Student: The target is a TetR family transcriptional regulator from Nocardia, and the binder is a nanobody. Here are the two chains.

Target sequence: MRGNDSGSDPKSVMRLGFELAIVLLDATEAVATQALERLEVAAGDWARDGVPIDTVQHAIHRGVKVSLDRIDPTGERGCADRAFLVDMLDLLTSTVSRAYVAAIQDP

Starting nanobody, the first parent sequence: QVQLVESGGGLVQPGGRLRLSCAASGFRSPLLDRQWYRQSPGTERELVAAISFNRREIDYGDSVKGRFTISRDNAKTTVYLEMNSLKPEDTATYYCSATQRGVEYWGRGTQVTVSS

Structure prediction before any mutation:
């Protein structure tokens, strides 16, 4: 009952965060761009369904944290991965915020 | 509208250094693969350096390895080229490019001249 479960279903929100972290860390640019577009669409749907924005933002933060726990923090690769994941936290949370604002302005 | 704007070019003596910047605007997201190319009159444009959106792929042209460093600041959607130990052979117009979803975008270029 996806439309009726406002998107507060913990498994659905957790899976999104986990999938984004994996895709963005190891993806090509094209795949990552597609994933970001999917997030924006989904966030718009969640906004219209009344899902609290902080539920979505918590899932994003958890996904990035899982990714940080999975990288080797040493060496040049580790430094680069950490910098990328921090950038993605900014991008993903900003994408959700933009989608929520857009849903209010264009119901 | 998409725009790439290079800056930081100029005239420098051999052995000198310069830092080029290329700011991107108008893109839907900062998920861009970024590149620097250069071209001297009468030659084909050649790759100088490339850096992927996630920084996992970094490449340099053979003639600049060890002297040039590419980096990126994703908060500013900007890519940099740190050029050290400059030689007269590095004289060229330097272009930045960005790739998103298989489409390449190009800046207008900035001139770098290395001479006495």
């Amino acid at each position: 009952m996806r439309g009726n479960d406002s998107g507060s279903d913990p498994k659905s929100v957790m899976r999104l965060g986990f999938e984004l972290a994996i895709v963005l860390l190891d993806a090509t640019e094209a795949v990552a761009t597609q994933a970001l577009e999917r997030l924006e669409v989904a966030a718009g749907d969640w906004a219209r369904d009344g899902v609290p924005i902080d539920t979505v933002q918590h899932a994003i933060h958890r996904g990035v944290k899982v990714s940080l726990d999975r990288i080797d923090p040493t060496g040049e690769r580790g430094c680069a991965d950490r910098a990328f994941l921090v950038d993605m936290l900014d991008l993903l949370t900003s994408t959700v915020s933009r989608a929520y604002v857009a849903a209010i302005q264009d119901p | 509208q998409v725009q790439l704007v290079e800056s930081g070019g100029g005239l420098v003596q051999p052995g000198g250094r310069l830092r080029l910047s290329c700011a991107a605007s108008g893109f839907r997201s900062p998920l861009l693969d970024r590149q620097w190319y250069r071209q001297s009159p009468g030659t084909e444009r050649e790759l100088v350096a490339a850096i992927s959106f996630n920084r996992r792929e970094i490449d340099y042209g053979d003639s600049v390895k060890g002297r040039f460093t590419i980096s990126r600041d994703n908060a500013k959607t900007t890519v940099y080229l740190e050029m050290n130990s400059l030689k007269p052979e590095d004289t060229a117009t330097y272009y930045c490019s960005a790739t998103q979803r298989g489409v390449e975008y190009w800046g207008r270029g900035t001139q770098v001249t290395v001479s006495s």

Every structure and every binding effect we discuss is a computer prediction, not a laboratory measurement.

Student: The first variant makes two neighboring edits in CDR1, Arg28 to Thr and Ser29 to Pro. How does it fare?

Tutor: It outperforms the starting design in silico, so both edits carry forward. Arg28 had no lasting contact with the target, and Thr28 only grazes the target's Arg98. Ser29 brushed target Leu36, whereas Pro29 packs against Thr33 and Leu36. Leu31 loses its packing on Met88. Pro29's extra nonpolar contact may help, though the edits were not separated.

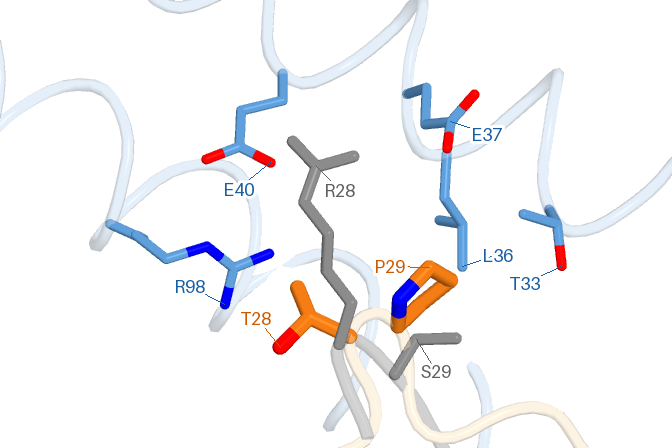
Arg28 to Thr and Ser29 to Pro near target Thr33, Leu36 and Arg98, with old side chains gray, new ones orange and target residues blue. Dashes in these pictures mark polar contacts in a single prediction; the text goes by what most predictions agree on, which may be fewer bonds.

Student: Next, at the same two positions, Thr28 to Val and Pro29 to Asp.

Tutor: This variant falls far behind in the prediction, and the parent sequence stays. Val28 and Asp29 both end up without a steady target contact, so Pro29's packing on Thr33 and Leu36 is gone. Charged Asp is probably a poor match for nonpolar Leu36.

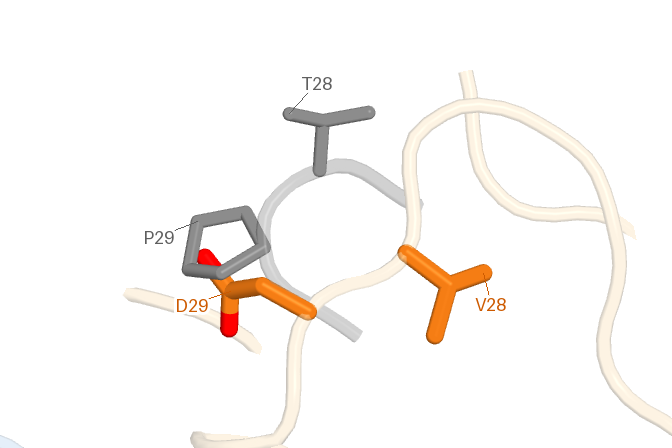
Thr28 to Val and Pro29 to Asp, with the old binder laid onto the new pose and no target residue close enough to be drawn.

Student: What about Thr28 to Ser with Pro30 to Ala, also in CDR1?

Tutor: It underperforms in silico, so neither edit is kept. Pro30 packed on target Leu91, and Ala30 holds no steady contact. Ser28 lightly meets Leu36 and Leu91, and the binder's Phe27 gains packing on Thr33 and Glu37, but Pro29 loses both its partners. The smaller Ala may simply offer too little nonpolar surface.

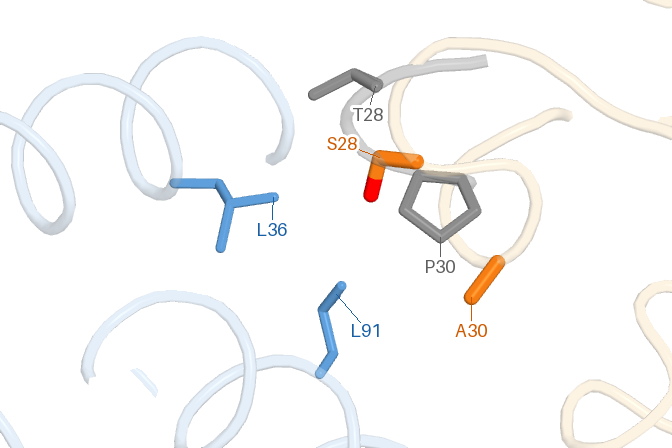
Thr28 to Ser and Pro30 to Ala near target Leu36 and Leu91, with the old binder laid onto the new pose.

Student: The next variant touches three loops: Pro30 to Leu in CDR1, Asn54 to Ser in CDR2 and Arg101 to His in CDR3.

Tutor: The calculation strongly disfavors it, and the parent sequence stands. In the parent, Pro30 packs on Leu91, Asn54's side chain hydrogen-bonds to the backbone of Leu24, Leu25 and Ala27, and Arg101 forms a salt bridge with Glu37. The variant's placement is too uncertain to read new contacts. One likely factor is that His carries positive charge less reliably than Arg.

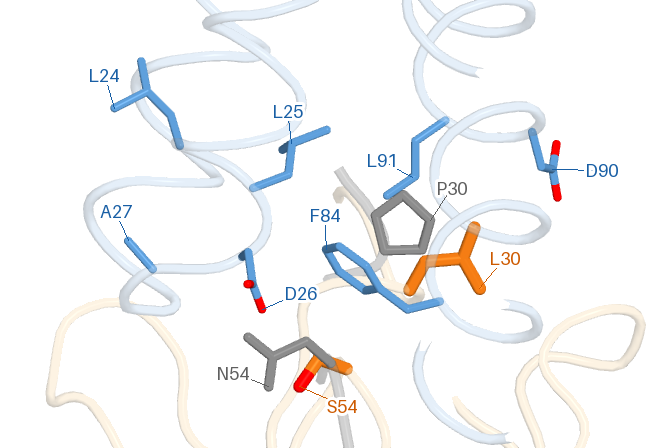
Pro30 to Leu and Asn54 to Ser, with target Leu24, Leu25, Ala27, Phe84 and Leu91 among the residues drawn.

Student: Now Pro29 to Leu, with Phe53 to Leu and Arg55 to Lys in CDR2.

Tutor: This one is predicted to weaken binding severely, so it is dropped. Phe53 lies against Ala27, Thr28, Glu29, Ala32 and Phe84 of the target, while Arg55 pairs with Asp87. No reliable pose shows what replaces those contacts. Losing the aromatic ring at 53 could matter, but three edits changed together.

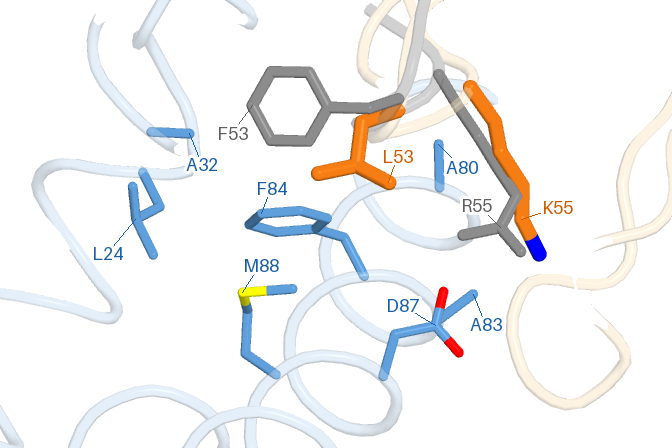
Phe53 to Leu and Arg55 to Lys near target Ala32, Phe84 and Asp87, with the variant laid onto the earlier design's pose.

Student: Then Leu32 to Arg in CDR1, Arg56 to Lys in CDR2 and Arg101 to Glu in CDR3.

Tutor: It comes out far behind in the prediction, leaving the parent unchanged. Leu32 has no steady target contact to lose. Arg56 does much more: it hydrogen-bonds to Leu25's backbone, packs on Leu25 and Arg77, and forms salt bridges with Asp26 and Asp81. The variant's own interface can't be modelled with confidence. Glu101 would probably be repelled by target Glu37, the very residue Arg101 pairs with.

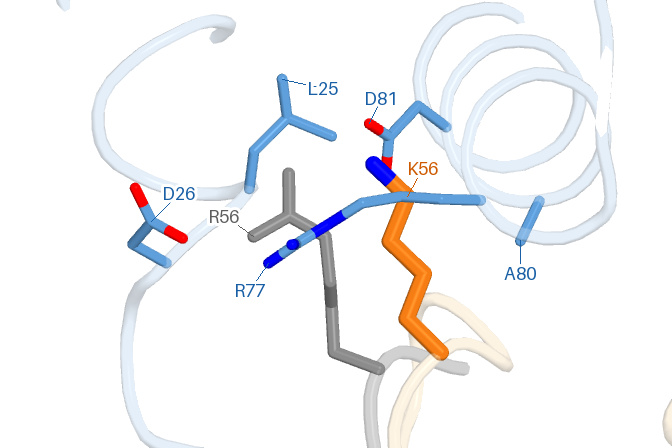
Arg56 to Lys near target Leu25, Asp26, Arg77 and Asp81, with the variant laid onto the earlier design's pose.

Student: Leu32 to Arg again, now with Leu31 to Asn and Arg56 to His?

Tutor: The computed effect is heavily unfavorable, and the parent sequence remains. Leu31 nestles against target Ala32, Leu36 and Leu91. Polar Asn is likely a weaker partner for that greasy patch, though the His edit also puts Arg56's salt bridges at risk. The new contacts remain unresolved.

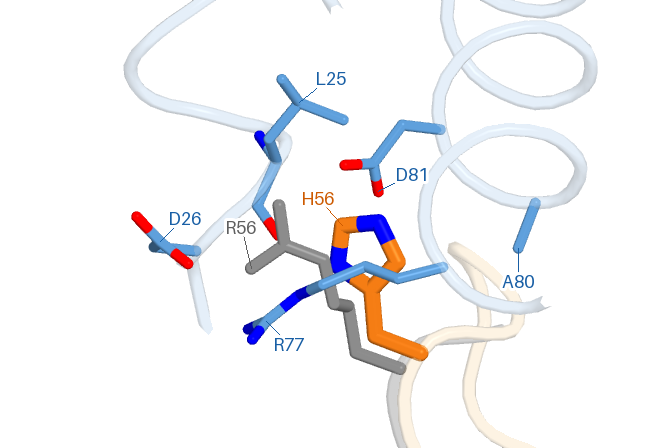
Arg56 to His near target Leu25, Asp26, Arg77 and Asp81, with the variant laid onto the earlier design's pose.

Student: Suppose position 31 stays nonpolar: Leu31 to Phe, together with Arg56 to Leu.

Tutor: That variant underperforms badly in silico, and is not adopted. Phe31 keeps the nonpolar character, but Leu56 cannot form salt bridges with Asp26 and Asp81. That lost charge is a plausible cause, not a proven one, since no dependable pose emerges and both positions changed.

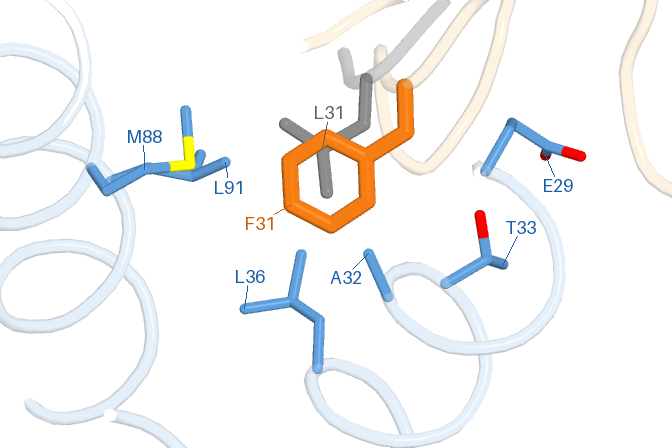
Leu31 to Phe near target Ala32, Leu36, Met88 and Leu91.

Student: Next come Thr28 to Arg, which restores the starting residue, and Arg55 to Gly.

Tutor: The calculation disfavors the pair by a wide margin, so Thr28 and Arg55 stay. Thr28 only grazes target Arg98, and an Arg there might meet like charge. Gly55 has no side chain to pair with Asp87. The model gives no trustworthy contacts for either replacement, so the blame can't be divided.

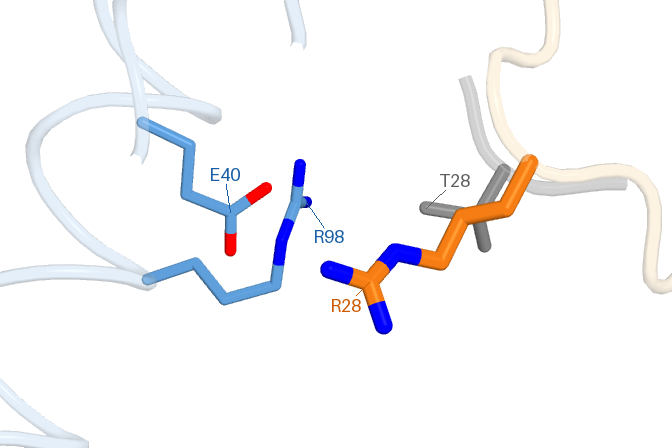
Thr28 to Arg near target Glu40 and Arg98, with the variant laid onto the earlier design's pose.

Student: Leu31 to Phe returns, this time beside Arg55 to Ile.

Tutor: It is predicted to weaken binding, and the parent sequence holds. Here the contacts are readable. Phe31 packs on Met88 and Leu91 but gives up Ala32 and Leu36, perhaps because the bulkier ring fits less well. Ile55 makes no steady contact in place of the Asp87 salt bridge. Arg56 also stops packing on Leu25, and framework Asn74 loses its hydrogen bond to Asp87.

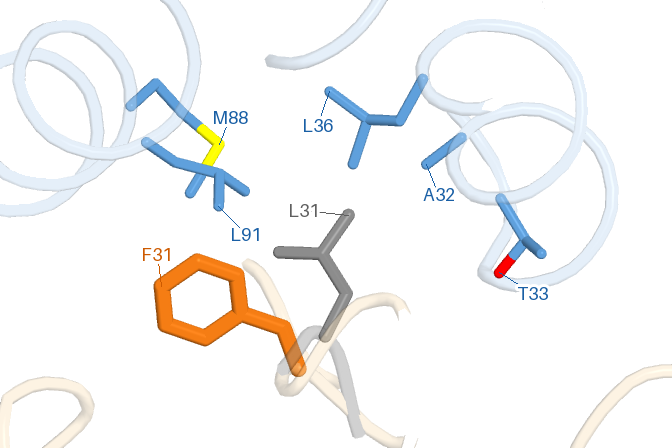
Leu31 to Phe near target Ala32, Leu36, Met88 and Leu91.

Student: Three CDR2 edits now: Phe53 to Asp, Arg55 to Thr and Arg56 to Leu.

Tutor: This variant comes out far behind, so nothing carries forward. It takes away two positive charges and Phe53's ring at once. Asp53 would also bring negative charge near target Glu29, which probably hurts. With no confident placement, the separate effects stay hidden.

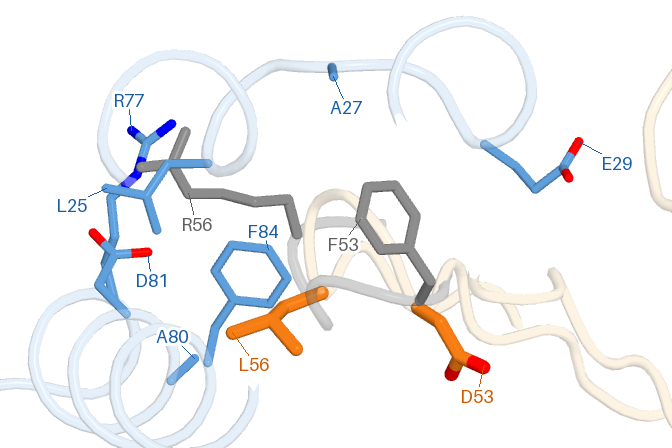
Phe53 to Asp and Arg56 to Leu near target Asp26, Glu29, Asp81 and Phe84, with the variant laid onto the earlier design's pose.

Student: A milder-looking pair: Phe53 to Gln and Arg56 to Lys.

Tutor: Even so, it is computed to be strongly unfavorable, and the parent stays. Lys56 retains the hydrogen bond to Leu25's backbone and the salt bridges with Asp26 and Asp81, but not the packing on Leu25 and Arg77. Gln53 hydrogen-bonds to Ala27's backbone and packs on Glu29, losing Thr28, Ala32 and Phe84. Asp33 gains packing on Glu29, while Asn54 loses its bond to Leu24's backbone. The reduced nonpolar contact at 53 may be costly.

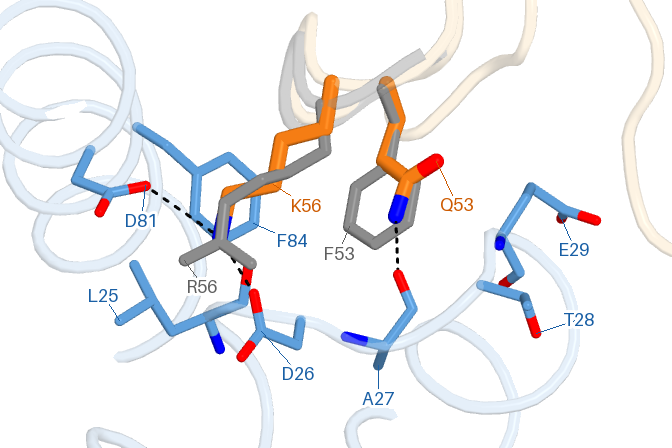
Phe53 to Gln and Arg56 to Lys near target Asp26, Ala27, Glu29, Asp81 and Phe84.

Student: What of Asn54 to Gln with Arg56 to Glu?

Tutor: The prediction places it far below the parent sequence, which is retained. Glu56 would face Asp26 and Asp81, so like charges likely repel where Arg56 had paired. Gln54 keeps an amide but is longer than Asn; whether it could keep the backbone hydrogen bonds is unclear without a settled pose.

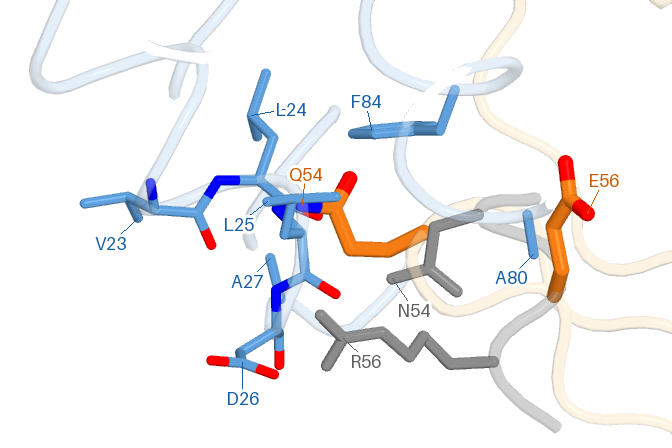
Asn54 to Gln and Arg56 to Glu near target Leu24, Leu25, Asp26, Ala27 and Phe84, with the variant laid onto the earlier design's pose.

Student: And Phe53 to Met, Arg55 to Ile and Arg56 to Tyr, all in CDR2?

Tutor: Predicted binding weakens greatly, and the edits are discarded. Met53 is nonpolar but not aromatic, and neither Ile55 nor Tyr56 supplies the positive charge of the Arg it replaces. That loss opposite Asp26 and Asp81 is a reasonable suspect, though the modelled interface is too uncertain to confirm it.

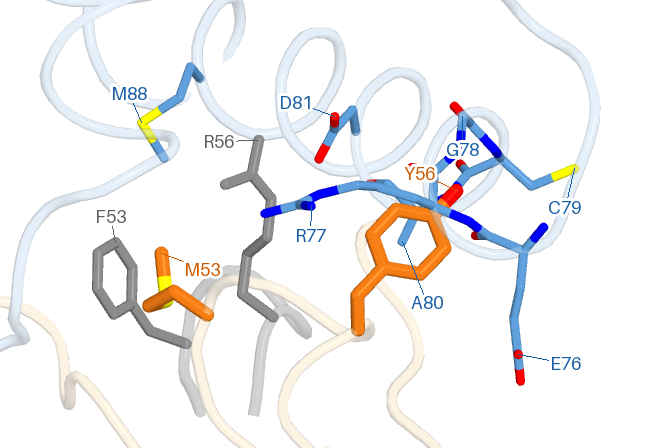
Phe53 to Met and Arg56 to Tyr near target Arg77, Ala80, Asp81 and Met88, with the variant laid onto the earlier design's pose.

Student: Pro29 to Ser, Leu31 to Phe and Arg55 to Gly come next.

Tutor: The calculation firmly disfavors this trio, so the parent sequence is unchanged. Ser29 restores the starting residue, Phe31 makes another appearance, and Gly55 removes the partner of Asp87. No clear set of new contacts emerges, so the result can't be traced to any one edit.

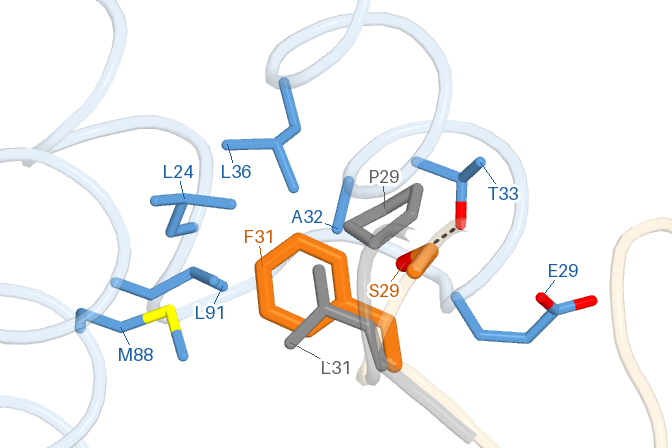
Pro29 to Ser and Leu31 to Phe near target Ala32, Thr33, Leu36, Met88 and Leu91.

Student: How about Phe53 to Gln, Arg56 to His and Arg101 to Lys?

Tutor: It trails the parent by a large margin in silico, and is set aside. Lys101 keeps the positive charge that pairs with Glu37, but the other two edits swap an aromatic ring for a polar chain and a dependable charge for a weaker one. Either could contribute; the pose is too unsure to tell.

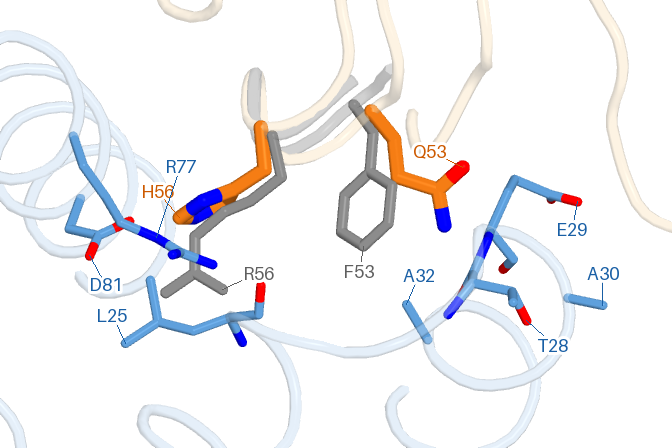
Phe53 to Gln and Arg56 to His near target Leu25, Glu29, Ala32, Arg77 and Asp81, with the variant laid onto the earlier design's pose.

Student: Arg55 to Gly again, now with Glu57 to Lys in CDR2 and Gly102 to Leu in CDR3.

Tutor: This variant is favored by the calculation and becomes the new parent sequence, carrying all three edits. The contacts don't readily explain it. Gly55 gives up the Asp87 salt bridge, Lys57 touches nothing steadily, as Glu57 did, and Leu102 only skims Glu29. Leu31 regains Met88, but Phe53 loses Ala27, Asn54 loses its bond to Ala27's backbone, and Arg56 no longer packs on Arg77.

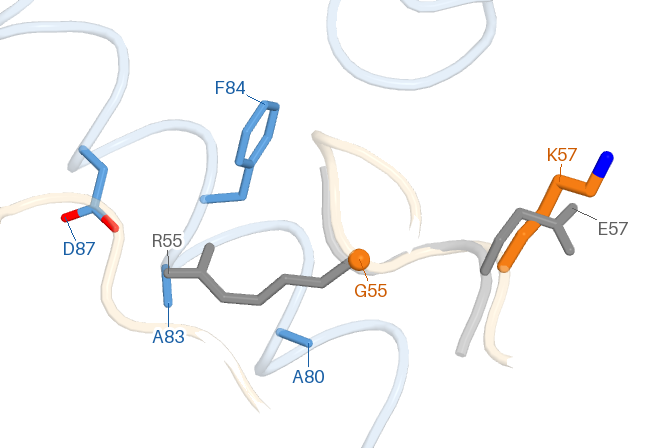
Arg55 to Gly and Glu57 to Lys near target Ala80, Ala83, Phe84 and Asp87.

Student: On that new parent, try Pro30 to Leu and Asn54 to Asp.

Tutor: It is predicted to weaken binding sharply, so the parent keeps Pro30 and Asn54. Pro30 packs on Leu91; Asn54 hydrogen-bonds to the backbone of Leu24 and Leu25 and packs on Phe84. Asp54 adds negative charge to a site already rich in acidic target residues, a possible penalty. The replacements' contacts can't be read reliably.

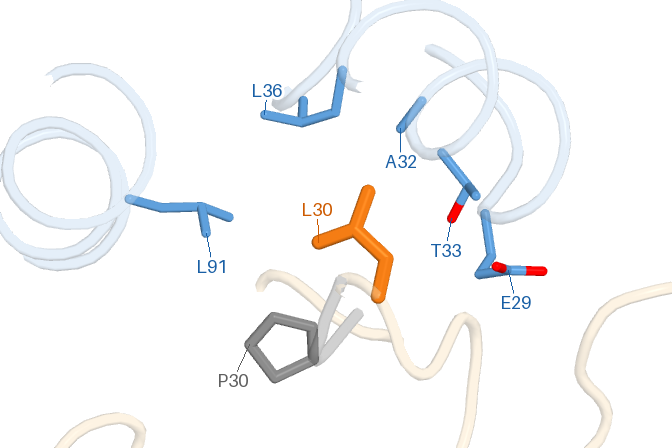
Pro30 to Leu near target Ala32, Leu36 and Leu91, with the variant laid onto the earlier design's pose.

Student: Which design is best overall?

Tutor: The parent that entered that comparison, with Thr28, Pro29, Gly55, Lys57 and Leu102. It is predicted to outperform the start, with moderate confidence in its interface.

Best design: QVQLVESGGGLVQPGGRLRLSCAASGFTPPLLDRQWYRQSPGTERELVAAISFNGRKIDYGDSVKGRFTISRDNAKTTVYLEMNSLKPEDTATYYCSATQRLVEYWGRGTQVTVSS

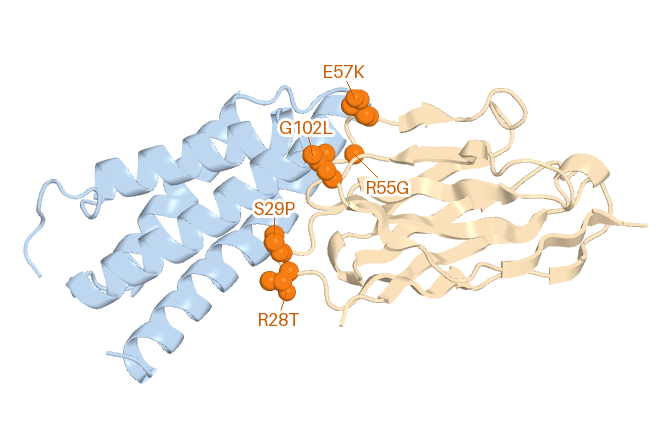
The whole final complex, with the target pale blue, the binder pale orange and the side chains that differ from the start as orange spheres.

Student: So what does this target want from a binder?

Tutor: The predictions favor a nonpolar CDR1 edge. Pro29, Pro30 and Leu31 meet Thr33, Ala32, Leu36, Met88 and Leu91 of the target, and no replacement tried at these positions in the improved parent comes out ahead. Even Phe for Leu31 never helps.

In CDR2, they favor an aromatic Phe53 against Ala32 and Phe84, Asn54 bonding to the backbone of Leu24 and Leu25, and a positive Arg56 between Asp26 and Asp81. Lys56 keeps the charge yet appears only in losing variants. Avoid negative charge here. In CDR3, Arg101 suits Glu37, and no substitute tried improves on it.

Position 55 is more forgiving: Gly55 sits in two losing variants and one winner, so the Asp87 salt bridge seems dispensable in the right context. Every variant combined edits, so these are patterns, not isolated effects.